# A helical minibinder against an Mrr-like restriction system protein

The starting design is a 69-residue minibinder that lays its second and third helices, and the loop between them, against a mostly helical surface. Its target is a restriction system protein with an Mrr-like N-terminal domain, from unclassified Bacillota.

Target sequence, possibly one domain of the protein: MPIPKYQEMMLPLLRYLSDGEKHTTKELYCYLSIFFNLTEEEVKQKMLNRNHGIFYDRLGWAKLYLQKAKLIESVARSTLKITSRGKEVLEDINLSELSPSFLVQFPEFELFLRKATR

Starting binder: SKREELMERVKEAARRAKAQGKKIDITVLAEIYTEIRAEVYAGEEADDDSDEVWEAAYAMLVDILKLFQ

Structure prediction before any mutation:
């Protein structure tokens, strides 16, 4: 099965955090690997080889975008929690995927993109 | 260094993609970066939970993107 792109990972990531509790990046990795039906061998290969895998990188990009949009926040190293804004986004029953074009409505994300293009 | 190798290989791959007719934007660069990084750091454990690591990677891609505008 193809490894998901970071845009495909943002909404499931946000939903996993919807309980409002603190969760580690490792917990997110494990959850999303199951969510996307990655094989145990794909997961073990990453851990055993100490590889920096495509899946981990795409998770990193997804995390960065959600953080810059203020939908999630870091509460400690490698530990994340949903924000009130993130919970409001999840209340949209028509939402099937998060995208940069959706995220630019948030001033913090628009500023992040504007600073990066300078 | 591996970071310099990564940057140069991302630039080269982006030039090839442009020559094939692909529009180069930040999303395309992020995918190119992801594939090349996995090759350059093959066999190494990634310790990339730092927000600063991903912010720096994004900034590098923005600098590369300027070469195509």
């Amino acid at each position: 099965m193809p490894i998901p792109k970071y845009q495909e990972m943002m909404l499931p990531l946000l939903r996993y955090l919807s309980d409002g509790e603190k969760h580690t990046t490792k917990e997110l990795y494990c959850y999303l690997s199951i969510f996307f039906n990655l094989t145990e061998e794909e997961v073990k290969q990453k851990m055993l080889n100490r590889n920096h895998g495509i899946f981990y990188d795409r998770l990193g990009w997804a995390k960065l975008y959600l953080q810059k949009a203020k939908l999630i926040e870091s509460v400690a190293r490698s530990t994340l929690k949903i924000t009130s804004r993130g919970k409001e986004v999840l209340e949209d029953i028509n939402l099937s995927e998060l995208s940069p074009s959706f995220l630019v409505q948030f001033p913090e994300f628009e500023l992040f993109l504007r600073k990066a293009t300078r | 260094s591996k970071r310099e190798e990564l940057m140069e290989r991302v630039k080269e791959a982006a030039r090839r993609a442009k020559a094939q007719g692909k529009k180069i934007d930040i999303t395309v660069l992020a995918e190119i970066y992801t594939e090349i990084r996995a090759e350059v750091y093959a066999g190494e454990e990634a310790d990339d939970d730092s927000d600063e690591v991903w912010e720096a990677a994004y900034a590098m891609l923005v600098d590369i993107l300027k070469l195509f505008q």

All structures and outcomes here are computed rather than measured, so real binding may differ.

The binder's Ala30, Tyr33, Thr34, Trp54, Tyr58 and Leu61 gather around target Trp61. Around them, binder Glu31, Arg37, Asp51 and Glu55 form salt bridges with target Arg58, Asp57, Lys63 and Lys68, respectively. Each trial mutates the best design so far, called the reference, and is compared with it.

## The helical face around target Trp61

Trial 1. Carrying A30I/Y58F, the design is predicted to bind more strongly than the starting one. On binder helix 2, Ala30 meets only target Trp61, whereas isoleucine also reaches Tyr6 and Tyr65. On helix 3, Phe58 keeps the tyrosine's contacts with target Trp61, Leu64, Phe112 and Ala116 and adds Tyr65. Fuller nonpolar coverage of this aromatic patch plausibly explains the gain, though neither mutation is tested alone. Both go forward.

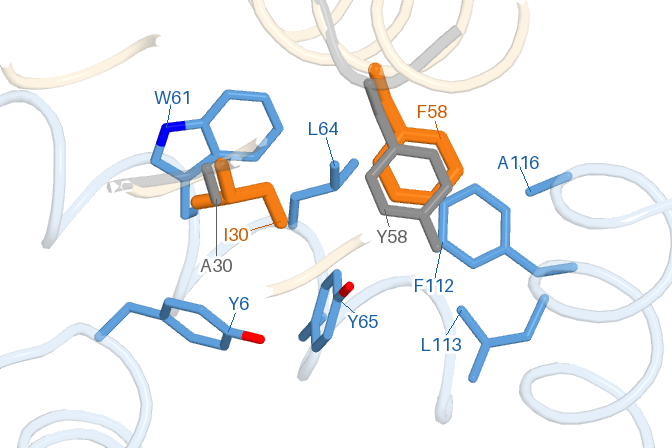
A30I and Y58F, with old side chains in gray, new ones in orange and target residues, including Tyr6, Trp61, Tyr65 and Phe112, in blue. Only one of the repeated predictions is pictured each time, with dashes for its possible hydrogen bonds; a bond that most other predictions lack is treated as absent in the text.

Trial 2. T34R/W54R is likely to be very detrimental to binding. In the reference, binder Thr34 rests against target Ile54 and hydrogen-bonds to Trp61, while binder Trp54 covers target Asp57, Gly60 and Trp61. The variant cannot be placed reliably, so its contacts are unknown. Long, charged side chains presumably fit poorly in this close-packed center.

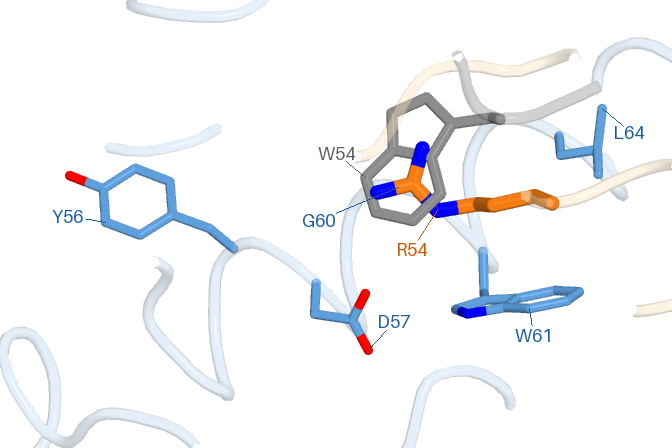
W54R beside target Asp57, Gly60, Trp61 and Leu64.

Trial 3. The predicted grip of the E31W/A46G variant loosens. Binder Glu31 pairs with target Lys5 and Arg58, whereas tryptophan only lies against Arg58, and binder Thr27 loses its hydrogen bond to target Tyr6. Loop position 46 makes no lasting contact either way, so lost charge pairing is the likelier cause.

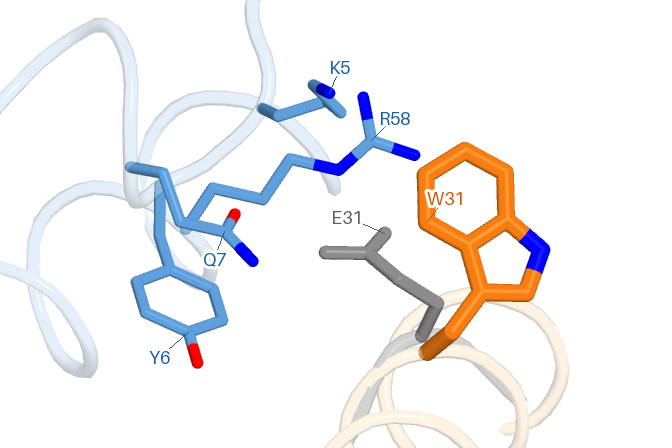
E31W with target Lys5, Tyr6, Gln7 and Arg58.

## The binder loop and its flanking helices

Trial 4. With D48A/D51G, the design is expected to bind more weakly than the reference. Binder position 48 merely trades a glancing contact with target Arg77 for one with Tyr56. Glycine at 51 gives up the aspartate's salt bridge to target Lys63 and hydrogen bond to Ser74, and may also destabilize the start of helix 3.

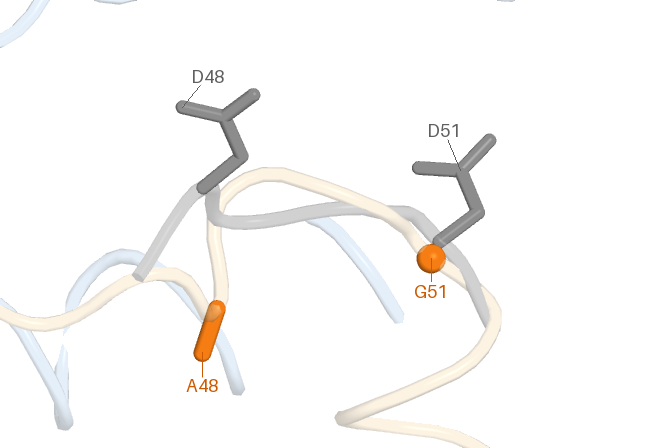
D48A and D51G, with the old binder laid onto the new pose.

Trial 5. I30F/A38F is predicted to be detrimental to binding. Binder Phe30 meets the same aromatic residues as isoleucine, while Phe38 leans on target Arg50 where alanine meets Ile54. The hydrogen bonds from binder Thr27 and Thr34 to target Tyr6 and Trp61 disappear, which suggests that one or both rings nudge helix 2 out of place.

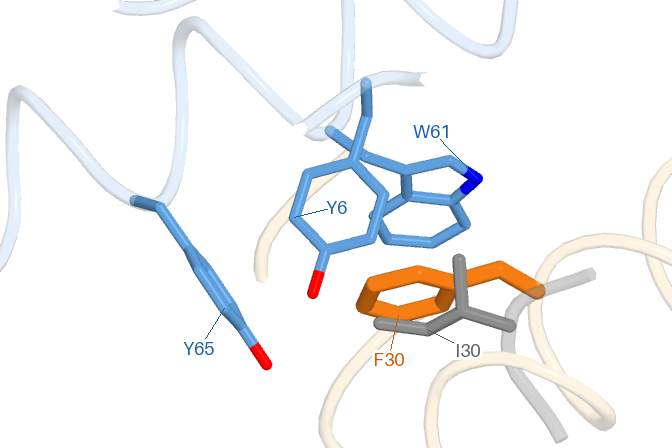
I30F among target Tyr6, Trp61 and Tyr65.

Trial 6. The modelled hold of the Y33M/R37S variant slackens. Methionine at binder position 33 still lies against target Trp61, but Ser37 only grazes target His52 and Asp57, without the arginine's salt bridge to Asp57. A short, neutral side chain seems a poor partner for that carboxylate.

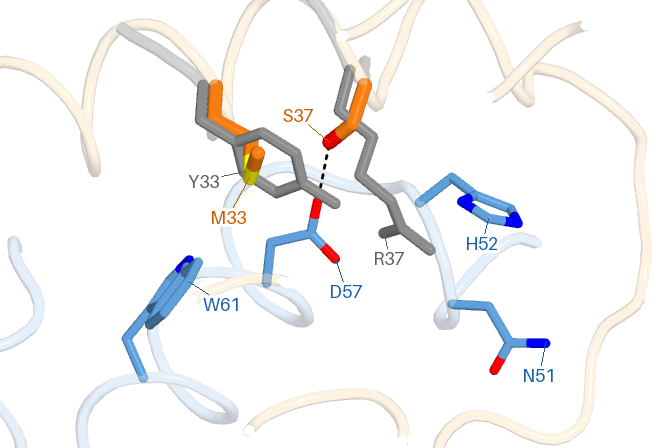
Y33M and R37S near target His52, Asp57 and Trp61.

Trial 7. Carrying A46S/L65T, the design is predicted to bind much like the reference. Binder Ser46 brushes target Met47 and Tyr56, and position 65 stays out of steady contact. Elsewhere, binder Asp49 regains a contact with target Thr25, while binder Thr27 and Asp51 lose their links to target Tyr6 and Lys63. Neither link appears essential. The mutations are not kept.

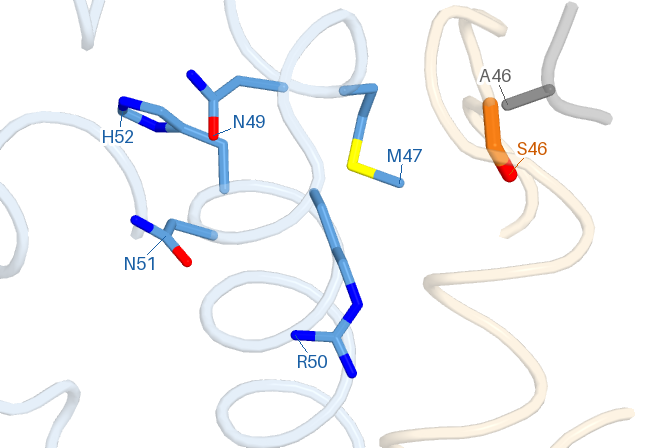
A46S beside target Met47, Asn49, Asn51 and His52.

Trial 8. L61R/L65R is expected to harm binding severely, and no trustworthy model of the complex emerges. In the reference, binder Leu61 sits against target Trp61, while Leu65 has no steady partner on the target. Charges here could disrupt the nonpolar cluster, the binder's own core, or both.

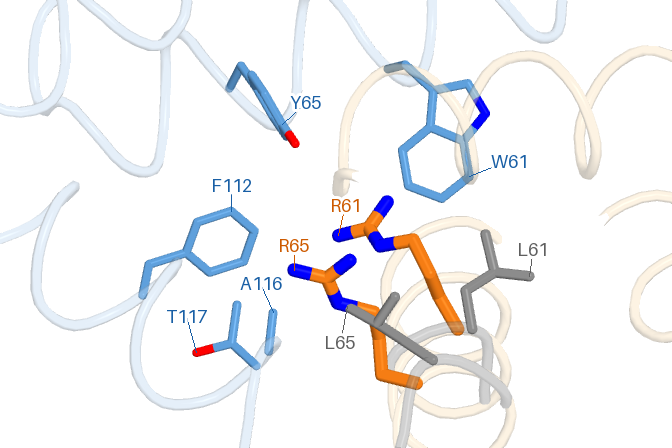
L61R and L65R with target Trp61, Tyr65, Phe112 and Ala116.

## The rim around target His52 and Asp57

Trial 9. The computed grip of the R37K/A46L variant tightens. Binder Lys37 preserves the packing and salt bridge with target Asp57. Unlike alanine, Leu46 engages target His52, through both packing and a backbone hydrogen bond. Binder Asp47 also gains a salt bridge to target Arg77, although binder Asp48 approaches the like charge of target Asp57. A better seated loop may be responsible, with either mutation contributing. This becomes the reference.

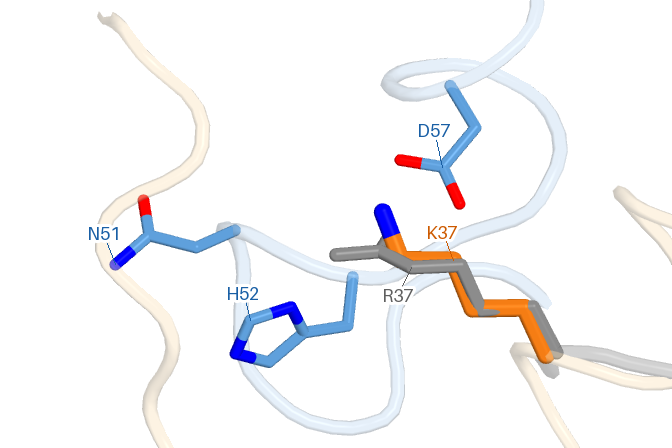
R37K with target Asn51, His52 and Asp57.

Trial 10. With D47L/D51T, predicted binding is about the same as the reference's. Binder Leu47 gives up the bridge to target Arg77 and skims Tyr56. Binder Thr51 keeps a hydrogen bond to target Gln67 but loses the one to Ser74. A new salt bridge between binder Glu39 and target Arg50 may compensate. The reference stays.

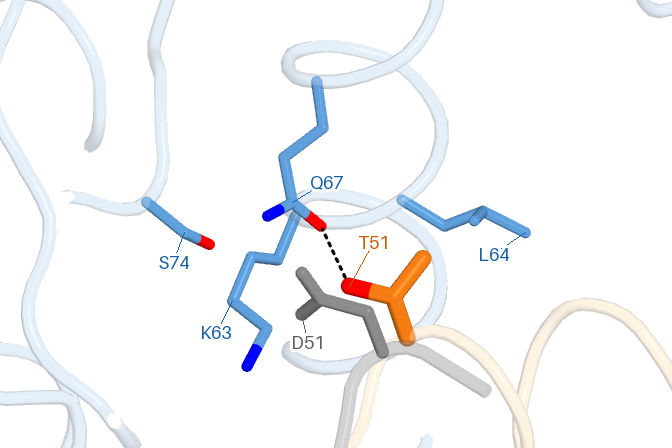
D51T near target Lys63, Gln67 and Ser74.

Trial 11. A38L/D48Y is predicted to be unfavorable for binding. Binder Leu38 presses on target His52, Gly53 and Ile54, where alanine makes little contact. Binder Tyr48 removes the charge repulsion and lies along target His52, Tyr56 and Asp57. These local gains do not explain the outcome, but the loss of hydrogen bonds from binder Thr34 and Asp51 to target Trp61 and Gln67 might.

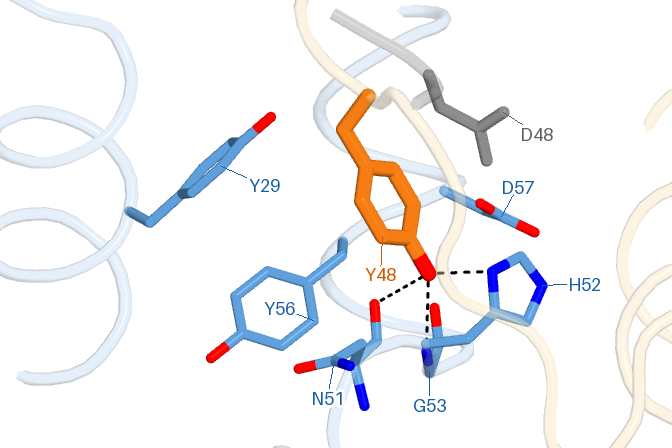
D48Y among target His52, Gly53, Tyr56 and Asp57.

Trial 12. The expected grip of the L46G/E55D variant neither tightens nor loosens. Binder Gly46 leaves target His52 and makes a backbone hydrogen bond to Asn51, while binder Tyr41 takes over the packing on that histidine. The shorter Asp55 still pairs with target Lys68, though the loop's bridge to target Arg77 goes. Leucine at 46 thus looks replaceable, but neither mutation is adopted.

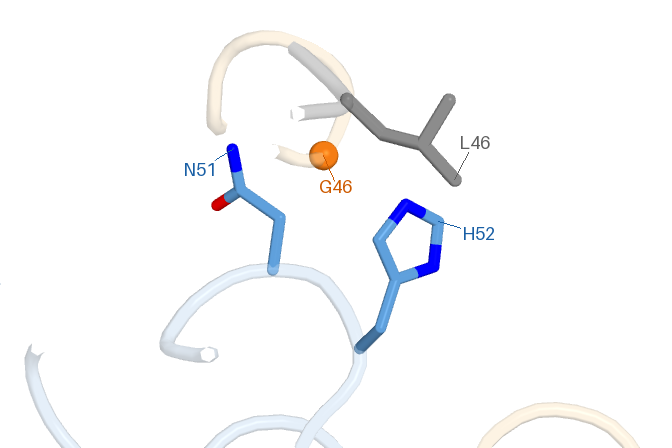
L46G beside target Asn51 and His52.

Trial 13. Carrying K37Y/A57S, the design is predicted to bind far more weakly. Binder Tyr37 scarcely meets target Asp57 and cannot replace the lysine's salt bridge, echoing the earlier serine. Binder Ser57 still touches target Trp61, as alanine does, but brings a hydroxyl into nonpolar surroundings. Both changes may cost something.

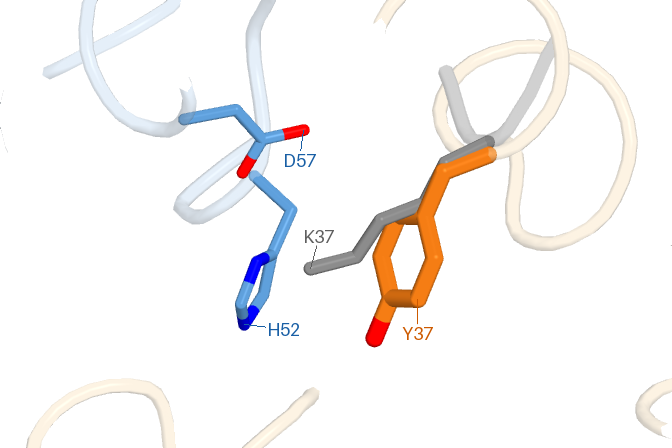
K37Y with target His52 and Asp57.

## The edges and center of the helical face

Trial 14. E44M/K66R is likely neutral for binding, according to the prediction. Binder Met44 loses a faint contact with target Asn49. Binder Lys66 hydrogen-bonds to the backbone of target Arg118, whereas arginine just puts a like charge near it. These peripheral contacts seem to matter little, and the reference is unchanged.

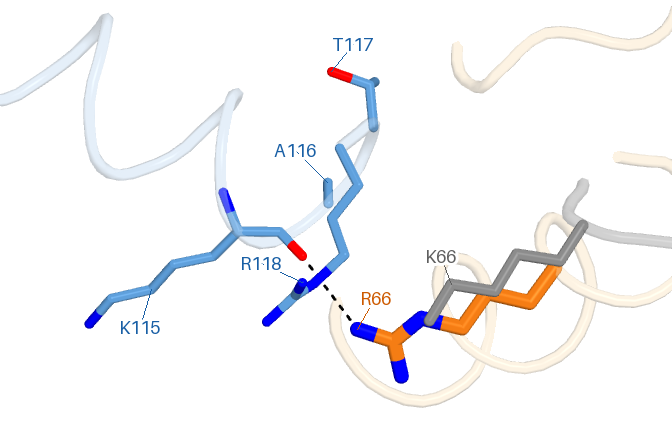
K66R near target Lys115, Thr117 and Arg118.

Trial 15. The modelled grip of the Y33H/W54H variant tightens. Binder His54 retains the tryptophan's packing against target Gly60, Trp61 and Leu64, and adds hydrogen bonds to the side chain and backbone of target Asp57. Binder Thr34 now bonds to that aspartate too, while His33 touches target Trp61 more lightly than tyrosine does. A compact, polar ring plausibly suits the boundary between an acid and a nonpolar patch, although the two mutations' effects cannot be separated. Both are kept.

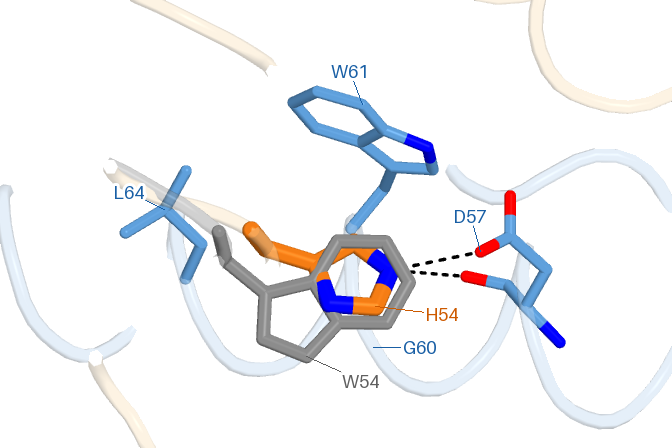
W54H against target Asp57, Gly60, Trp61 and Leu64.

Trial 16. With A38Y/S50Y, the design is expected to be a far weaker binder than the reference. Binder Ala38 fits against target Arg50 and Ile54, whereas tyrosine spreads over Lys46, His52, Gly53 and Ile54. Binder Tyr50 turns a slight contact with target Arg77 into packing and a hydrogen bond. However, binder Glu31 and Glu39 lose their salt bridges to target Arg58 and Arg50, and binder Thr34 loses its hydrogen bond to target Trp61. That bond disappears in every variant with a larger residue at 38, suggesting that bulk there displaces helix 2.

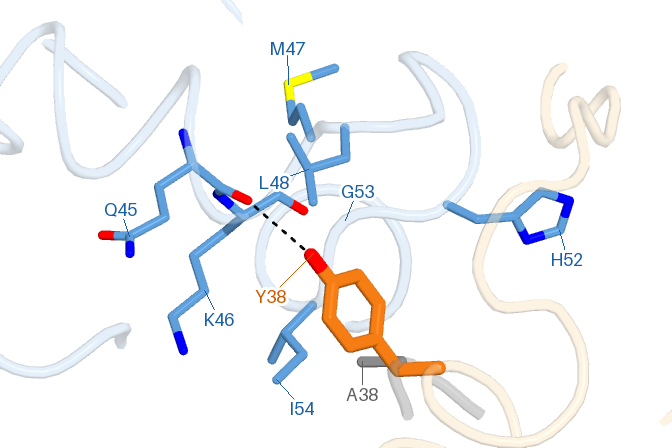
A38Y among target Lys46, His52, Gly53 and Ile54.

## The whole interface

The best design comes from trial 15 and carries A30I/Y33H/R37K/A46L/W54H/Y58F. It is predicted to bind far better than the starting design, and its interface is modelled with confidence.

Final binder: SKREELMERVKEAARRAKAQGKKIDITVLIEIHTEIKAEVYAGEELDDDSDEVHEAAFAMLVDILKLFQ

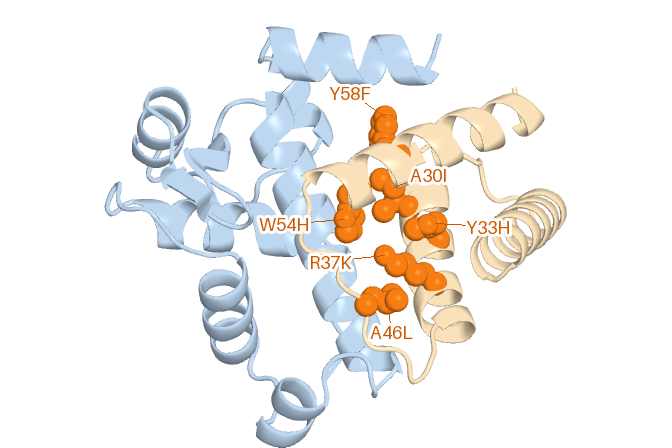
The final complex, with the target in pale blue, the binder in pale orange and side chains that differ from the start as orange spheres.

Because mutations come in pairs, preferences at single positions are inferences. The predictions favor a nonpolar collar around target Trp61, built from binder Ile30, Ala57, Phe58 and Leu61. Beside it, they favor polar partners for target Asp57: threonine at binder position 34, a positive side chain at 37 and histidine at 54. Acids at binder positions 31 and 55 suit target Arg58 and Lys68, and position 51 does best with a side chain that can hydrogen-bond. Binder positions 44, 46, 47 and 66 are more forgiving.

The predictions disfavor arginines in the cluster around target Trp61, a neutral residue at binder position 37 and bulky replacements for binder Ala38. Extra contact at the rim appears to be a poor trade when it costs the hydrogen bond between binder Thr34 and target Trp61.